Substitutions in a nanobody against a bacterial NADH pyrophosphatase

The target was a bacterial NADH pyrophosphatase, or possibly one domain of it.

Target sequence: MEKFKIIPAVYLTVIKDNKILLSLRSNTGYCDGMYSFIAGHVESNESVTCAMSREAKEEAAIQIDPKNLKVLLTMHRKTPNSDWVDFFLKADSIKGVFKNMEPKKCKELKFFDLNNLPQNIVPNVLRAIECIQKEISFVEFGW

Starting nanobody sequence: EVQLVESGGGLVQAGGSLRLSCVASGIKANLYFMAWYRQPPGNERDWVATIGKEKASYADSVKGRFTVSRDNAKNTLYLQMNSLEPEDTATYYCWDNHLEIWGQGTLVTVSS

Predicted starting complex, target first:
Amino acid sequence: MEKFKIIPAVYLTVIKDNKILLSLRSNTGYCDGMYSFIAGHVESNESVTCAMSREAKEEAAIQIDPKNLKVLLTMHRKTPNSDWVDFFLKADSIKGVFKNMEPKKCKELKFFDLNNLPQNIVPNVLRAIECIQKEISFVEFGW
Amino acid sequence: EVQLVESGGGLVQAGGSLRLSCVASGIKANLYFMAWYRQPPGNERDWVATIGKEKASYADSVKGRFTVSRDNAKNTLYLQMNSLEPEDTATYYCWDNHLEIWGQGTLVTVSS
């Protein structure tokens, strides 16, 4: 009998000057046409911070040393077909300039004012922003 | 259990119009965070449009030509397709982002 499995995912939280970086999803097969963070799955034999660093390079051409990543929020998320553990991380130091490196899967990569977020934001990401602003470090979502 | 059933596909000449419907059978509280996708013959499934709570978003290839809308009383999502081009030929699928379910698809063929 196989053990129950949860999908680990990583999300990069980039806040500067009261603005937050969002990525408009396109052609990913999930929540397309909605804003999310730079994000991806943790792969086999890969730590959370290494996964976040890899996704940041692949999606936005930025370099983050995994040692400079901190988890701001852990989300235990229920969806109809899967259970997730989402790690929302921030980086103390980032090298490079954000570029949209996956234009088929990301229609735009843009900073939004935290007081004027887009209305079509992925619901777990919106909840995460609220938790992070309130310094809540753990939340259950979709239960 | 909710099921999504698409209809309204067919053969149309280039420059023509079609309206696709996606009926959500079963009990569904709302029709937002739903999307249309299309799969051209021999190709991968591409995102077309997503309806949010107050506005919709569109792939660049259909923007200005396609309009997604909903009728909550009928549990129906619509895709109005205008100025159709042969490149729009595909099987069109309805997708619910919250429930993570696909419809069965409806074929649209645009002839030159």

The site consisted mostly of loops. It took in target Ser26, Asn27 and Gly29 through Met34, together with Pro80, Asn81, Lys107, Gln119 through Ile121, and Pro123. Numbering runs sequentially along each chain, without an antibody scheme. All structures and binding effects described here were computed, and none was measured. Each variant was built on and compared with the best design so far, called the reference, which at first was the starting nanobody.

Variant 1 carried Tyr58Phe in CDR2, where the tyrosine's backbone had hydrogen-bonded to target Lys107. It performed about like the reference in silico and was not kept. Phe58 only grazed Lys107, and binder Glu100 lost a hydrogen bond to target Asn81. Neither those bonds nor the tyrosine hydroxyl appeared essential.

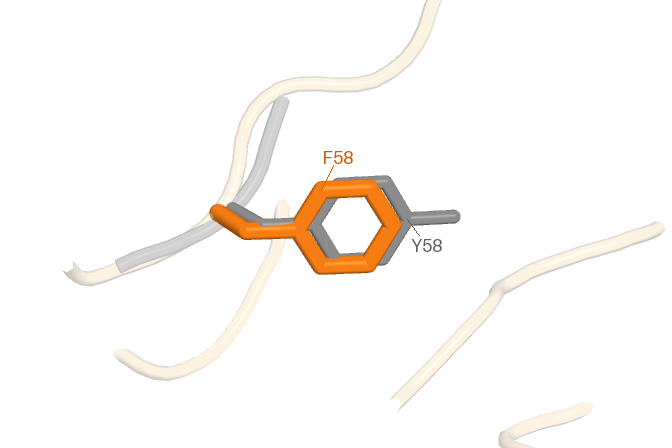
Tyr58Phe, with the old side chain gray and the new one orange; target residues, blue in other close-ups, are too distant to be drawn. Throughout, dashed lines are the polar contacts of just the one model drawn; some don't hold up in repeat predictions, and the text doesn't count them.

Variant 2 combined Glu54Gln/Tyr58Arg/Glu100Ile. In CDR2, Glu54 had hydrogen-bonded to target Gln119 and Tyr58 to Lys107, while Glu100 in CDR3 had rested on target Tyr30 and Pro80 and bonded to Asn81. The model made this variant far less likely to bind, and it was dropped. No reliable pose emerged. Isoleucine cannot make glutamate's side-chain hydrogen bonds, but its effect could not be separated from the other two.

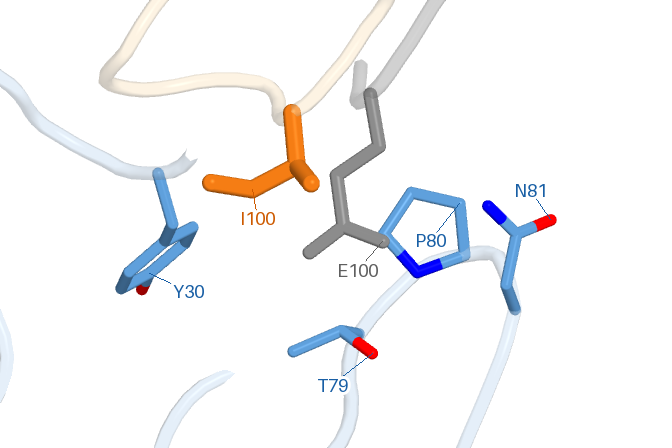
Glu100Ile with target Tyr30, Thr79, Pro80 and Asn81.

Variant 3 made the single CDR3 substitution His98Trp, at a residue that had only brushed target Pro80. It was inferior by the score, so histidine stayed. The complex could not be placed with confidence, which left a poor fit of the larger indole ring as no more than a guess.

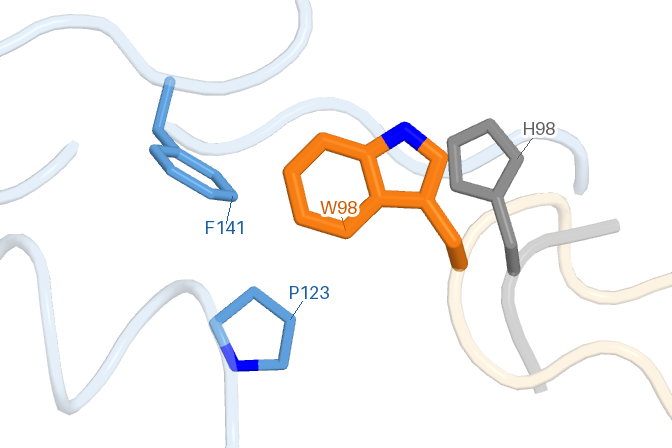
His98Trp with target Pro123 and Phe141.

Variant 4 was Tyr32Leu/Leu99Tyr/Glu100Asp. Tyr32 in CDR1 had no lasting target contact, Leu99 in CDR3 lay at the fringe of target Pro80 and Asn81, and Glu100 engaged both of those and Tyr30. The set underperformed badly in silico and was discarded. Without a dependable pose, contacts offered no explanation. Binder Tyr32 might have supported its own loop, but it was never changed alone.

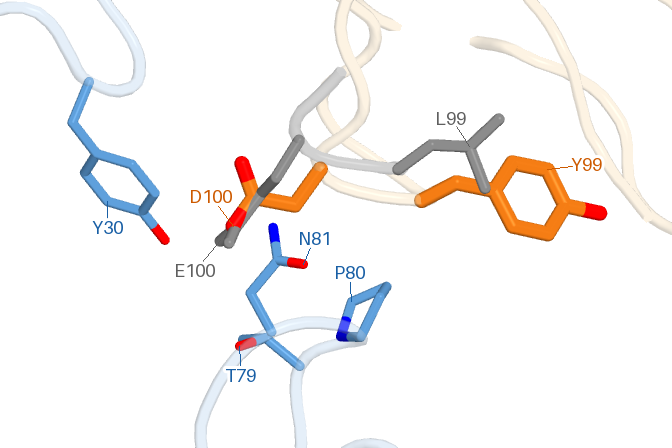
Glu100Asp and Leu99Tyr with target Tyr30, Thr79, Pro80 and Asn81.

Variant 5, Glu54Asp/Tyr58His/Leu99Lys, altered the partners of target Gln119 and Lys107 and the leucine near target Pro80 and Asn81. It was expected to reduce affinity, and the reference stood. The shorter Asp54 scarcely reached Gln119, His58 kept the backbone bond, and Lys99 remained peripheral. Binder Ser57 and Asn97 also lost their hydrogen bonds to the backbone of target Gly33 and Cys31, suggesting a loosening spread across the interface.

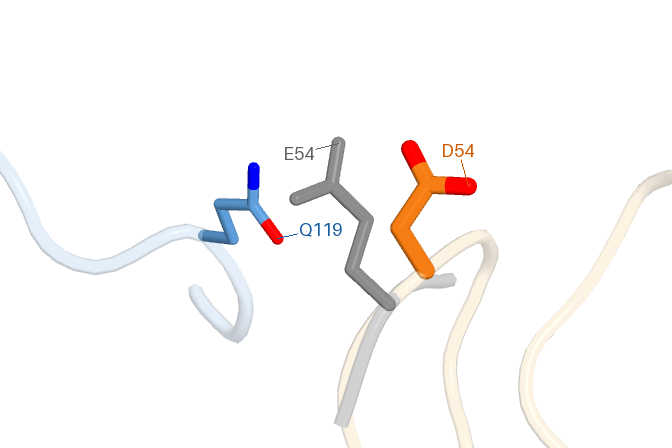
Glu54Asp with target Gln119.

Variant 6 introduced Asn97Phe in CDR3. The asparagine had lain against target Cys31 and hydrogen-bonded to its backbone. By the model, binding became less likely, and the substitution was rejected. Phe97 touched target Tyr30, Cys31 and Pro123, and binder Thr50 gained contact with Gly33, but binder Tyr37 and Glu100 lost their packing on target Gly29 and Tyr30. The ring probably won its contacts by displacing those of its neighbors.

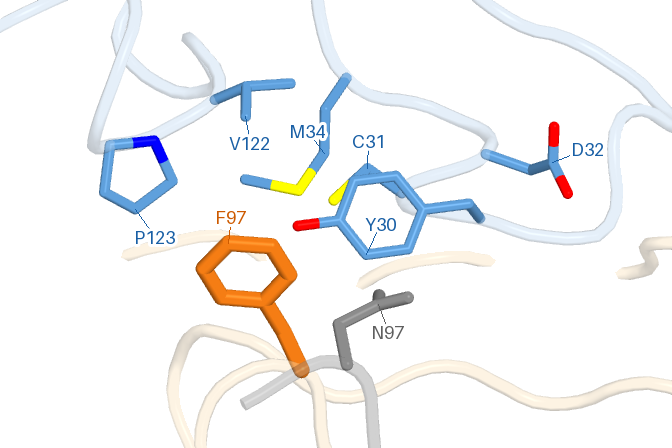
Asn97Phe with target Tyr30, Cys31, Asp32, Met34, Val122 and Pro123.

Variant 7 comprised Phe33Tyr/Tyr58Trp/Ala59Trp. Phe33 in CDR1 had leaned on target Met34, while in CDR2 Tyr58 bonded to target Lys107 and Ala59 just reached it. The result was far inferior by the score and was set aside. All three side chains had grown, so crowding was plausible, though no trustworthy pose was available to show it.

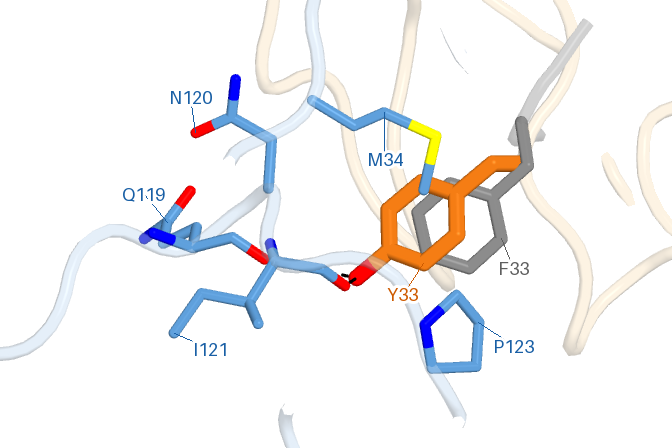
Phe33Tyr with target Met34, Gln119, Asn120, Ile121 and Pro123.

In variant 8, Thr50Val/Glu54Ser/His98Tyr replaced a CDR2 threonine bonded to the backbone of target Asp32, the glutamate bonded to target Gln119, and the histidine near target Pro80. A large reduction in affinity was expected, and nothing was retained. The binding geometry was uncertain. Valine resembles threonine in shape but lacks its hydroxyl, which was one possible cause, and a larger ring at position 98, as in variant 3, was another.

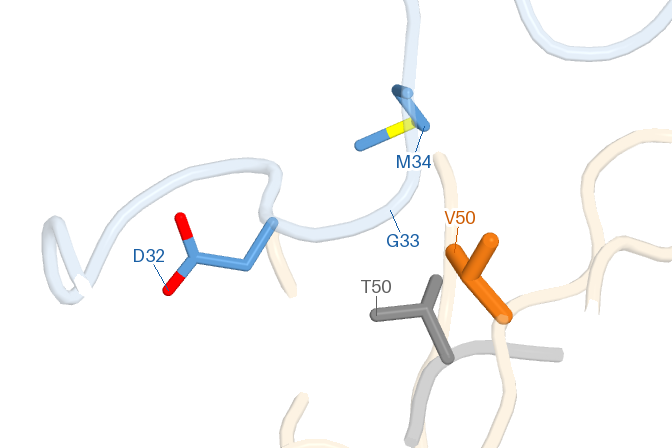
Thr50Val with target Asp32, Gly33 and Met34.

Variant 9 carried Phe33Ile/Gly52Tyr/Ser57Val. Phe33 had contacted target Met34, Gly52 in CDR2 had no regular partner, and Ser57 in the same loop had sat against target Gly33, bonding to its backbone. This variant outperformed the starting design in silico and became the reference. Ile33 met target Met34 and Pro123, Tyr52 covered Met34 and Asn120, and Val57 stayed against Gly33 without the bond. Binder Tyr37 lost its packing on target Asp32, and binder Trp47 and Glu54 lost hydrogen bonds to Asp32 and Gln119. More nonpolar contact around the methionine may have outweighed those losses, although no single substitution could be credited.

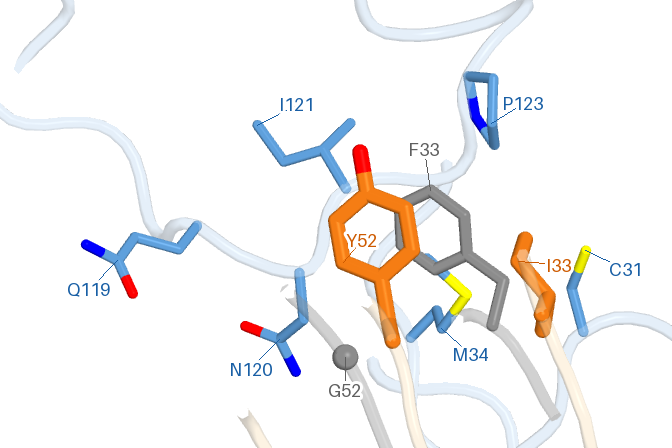
Phe33Ile and Gly52Tyr with target Cys31, Met34, Gln119, Asn120, Ile121 and Pro123.

Variant 10 was Asn97Ser, at a residue that in the new reference lay against target Tyr30. It proved superior by the score and was carried forward. Ser97 had only a glancing contact with target Pro80, while binder Ile33 gained packing on target Cys31 and Tyr52 lost it on Asn120. Taken with Asn97Phe, this suggested that a small residue here let neighboring side chains settle onto the target loop.

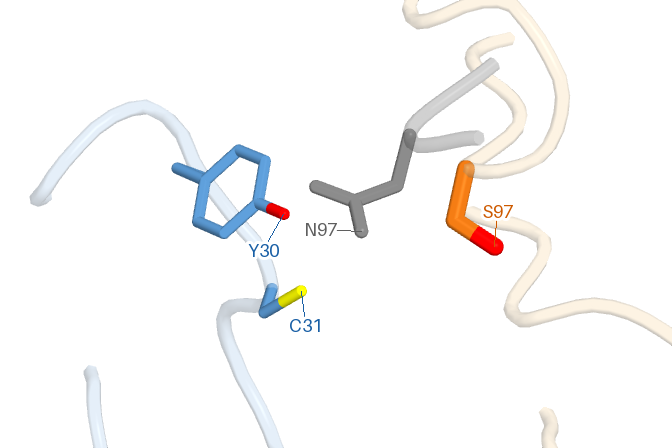
Asn97Ser with target Tyr30 and Cys31.

Variant 11 made Lys55Val in CDR2, where the lysine had rested on target Asn120. The substitution was expected to enhance affinity and joined the reference. Val55 lay against both Gln119 and Asn120. A compact, branched side chain may have covered this surface better than a long charged one, with less flexibility to lose on binding.

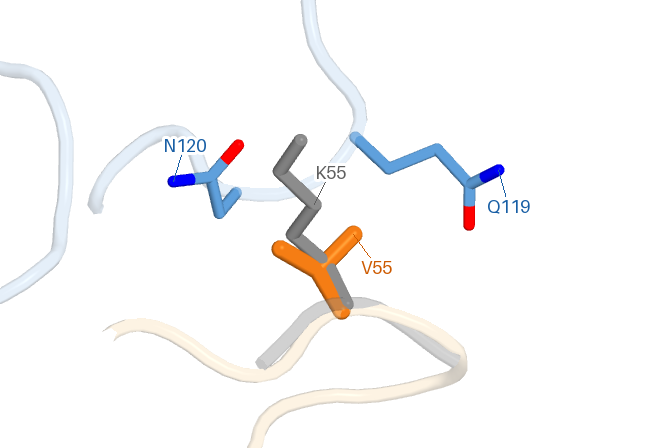
Lys55Val with target Gln119 and Asn120.

Variant 12 combined Ile33Asp/Thr50Phe/Tyr58Lys. Ile33 had been nestled against target Cys31 and Met34, Thr50 had touched target Asp32 and bonded to its backbone, and Tyr58 now only skimmed target Lys107. Binding was far less likely by the model, so the reference was unchanged. No credible pose was found. A charge against sulfur-bearing nonpolar side chains and a bulky ring in place of a small hydrogen-bonding residue were both plausible liabilities, but neither was isolated.

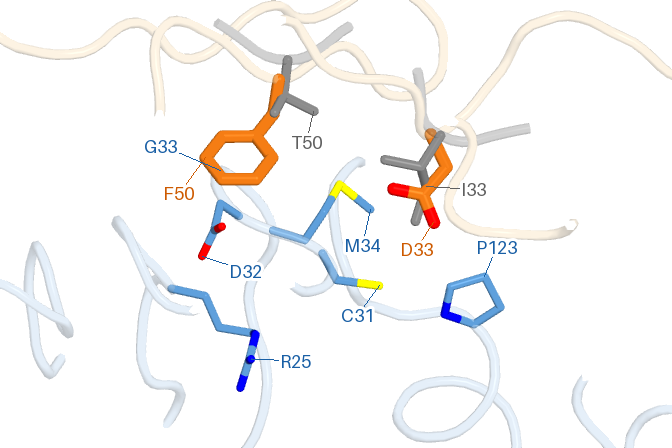
Thr50Phe and Ile33Asp, laid onto the earlier design's pose, with target Arg25, Cys31, Asp32, Gly33, Met34 and Pro123.

Variant 13 changed CDR3 through Trp95Phe/Leu99Phe/Glu100Asp. Trp95 had covered target Tyr30 and Cys31, Leu99 had marginal contact with target Pro80 and Asn81, and Glu100 had lain on Tyr30. It was about level with the reference by the score and was not adopted. Phe95 and Asp100 kept only faint contacts, with target Gly29 and Asn81 respectively. However, Phe99 and binder His98 both settled on Pro80, and binder Ser97 bonded to the Cys31 backbone. These gains may have offset the losses around Tyr30.

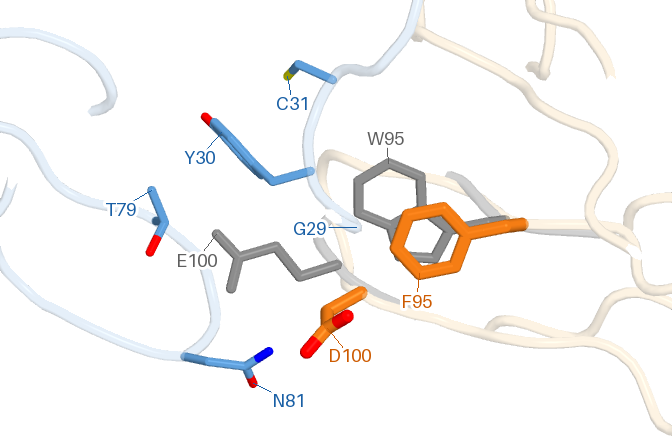
Glu100Asp and Trp95Phe with target Gly29, Tyr30, Cys31, Thr79 and Asn81.

Variant 14 placed Asn30Glu in CDR1, at a position with no persistent target contact. Predicted affinity was essentially unchanged, and the reference remained. The glutamate found no partner either, consistent with a position outside the interface.

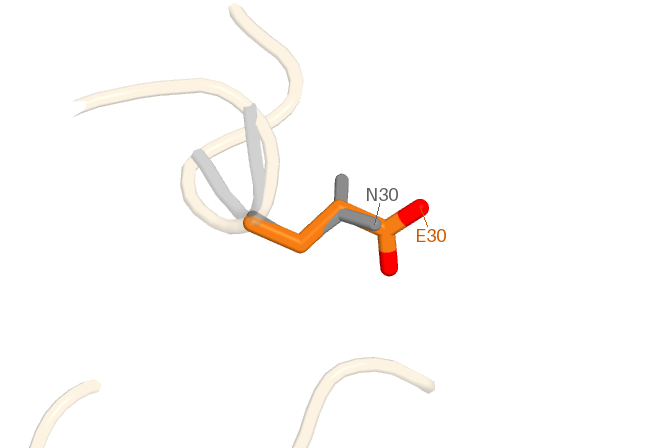
Asn30Glu, with no target residue near enough to be drawn.

Variant 15 was Ala29Leu/Asn30Glu/Leu99Tyr. Neither CDR1 residue had engaged the target, and Leu99 had only edged up to target Pro80 and Asn81. The model rated it more likely to bind, and all three substitutions entered the reference. Tyr99 lay against Pro80 and made a backbone hydrogen bond to Asn81, and binder His98 also came onto Pro80. Leu29 and Glu30 still had no stable contacts. Aromatic rings often pack well on proline, and Asn30Glu alone had been neutral, so Tyr99 was a plausible contributor, but an indirect effect of Leu29 could not be excluded. Leu99Tyr had also been part of variant 4, which showed how much an outcome can depend on accompanying changes.

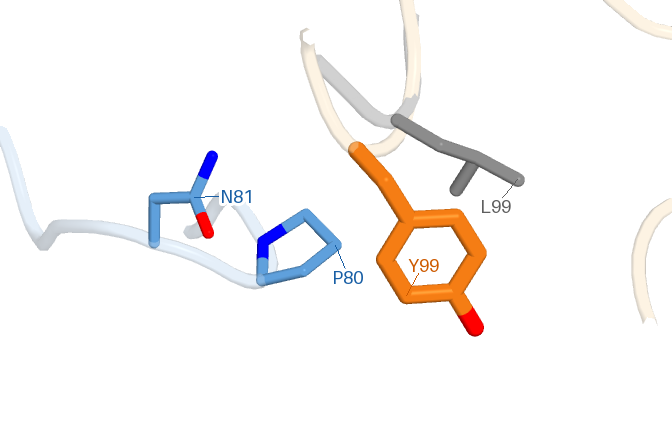
Leu99Tyr with target Pro80 and Asn81.

Variant 16 reversed a CDR3 charge with Glu100Lys, at a residue resting on target Tyr30. It underperformed in silico, and glutamate was kept. Lys100 still rested on Tyr30, so the contacts did not explain the difference. A preference for negative charge was possible, given that aspartate had been tolerated in variant 13, though it had also been among the changes in variant 4.

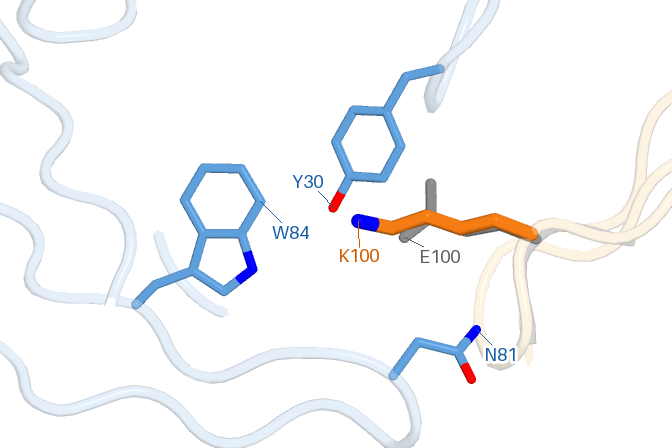
Glu100Lys with target Tyr30, Asn81 and Trp84.

Variant 17 applied Met34Val to the binder's own CDR1 methionine, which had no sustained contact with the target. It was about as likely to bind as the reference, by the model, and was not taken up. Val34 likewise stayed out of the interface, which probably accounted for the lack of effect.

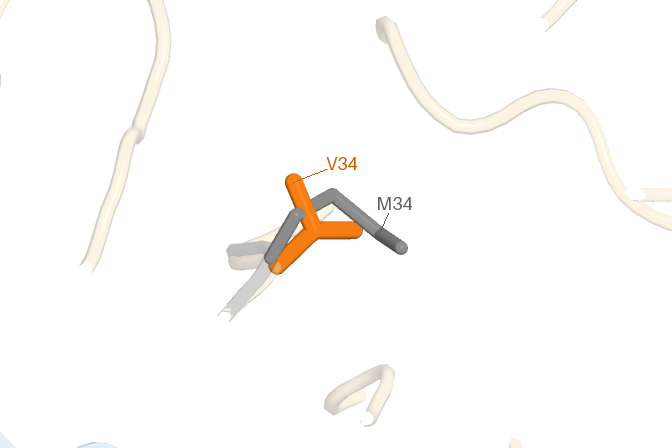
Binder Met34Val, with no target residue close enough to appear.

The best design overall was variant 15, which carried Ala29Leu/Asn30Glu/Phe33Ile/Gly52Tyr/Lys55Val/Ser57Val/Asn97Ser/Leu99Tyr relative to the start. It far outperformed the starting nanobody in silico, and its interface was predicted with confidence.

Final nanobody sequence: EVQLVESGGGLVQAGGSLRLSCVASGIKLELYIMAWYRQPPGNERDWVATIYKEVAVYADSVKGRFTVSRDNAKNTLYLQMNSLEPEDTATYYCWDSHYEIWGQGTLVTVSS

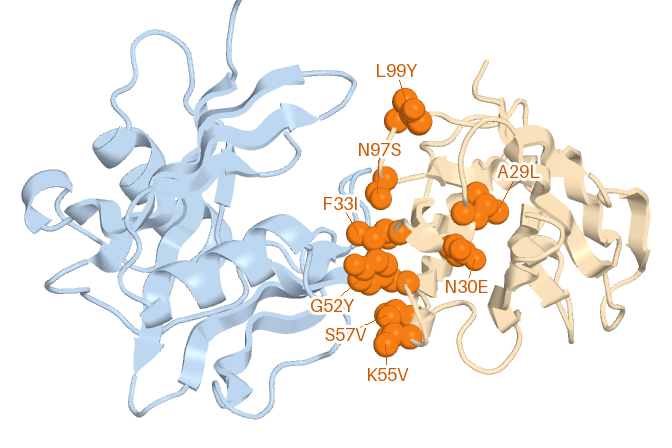
The whole final complex, with the target pale blue, the binder pale orange and the side chains that differ from the start as orange spheres.

The predictions favored a binder that combined nonpolar packing with a few polar anchors along target residues 26 to 34. In the final model, framework Trp47 spread across target Ser26, Asn27, Asp32 and Gly33, Tyr37 hydrogen-bonded to target Asp32, and Asp60 formed a salt bridge with target Lys107. These three were never varied, so their importance was inferred from the structure alone. Binder Thr50 added a hydrogen bond to the Asp32 backbone, and Tyr58 bonded to Lys107 through its own backbone, with phenylalanine tolerated there.

Around those anchors, the model favored a branched nonpolar residue at binder position 33 and an aromatic one at 52, both on target Met34, in a set with valine at 57 on target Gly33. Single substitutions gave the clearest support to valine at 55, beside target Gln119 and Asn120, and to a small serine at 97. The preferred CDR3 laid Trp95 and Glu100 on target Tyr30, and His98 and an aromatic residue 99 on target Pro80. The predictions argued against phenylalanine at binder position 97, tryptophan at 98 and lysine at 100. Less certainly, because the evidence came only from combined substitutions, they also disfavored a negative charge at binder position 33 and a nonpolar replacement for Thr50.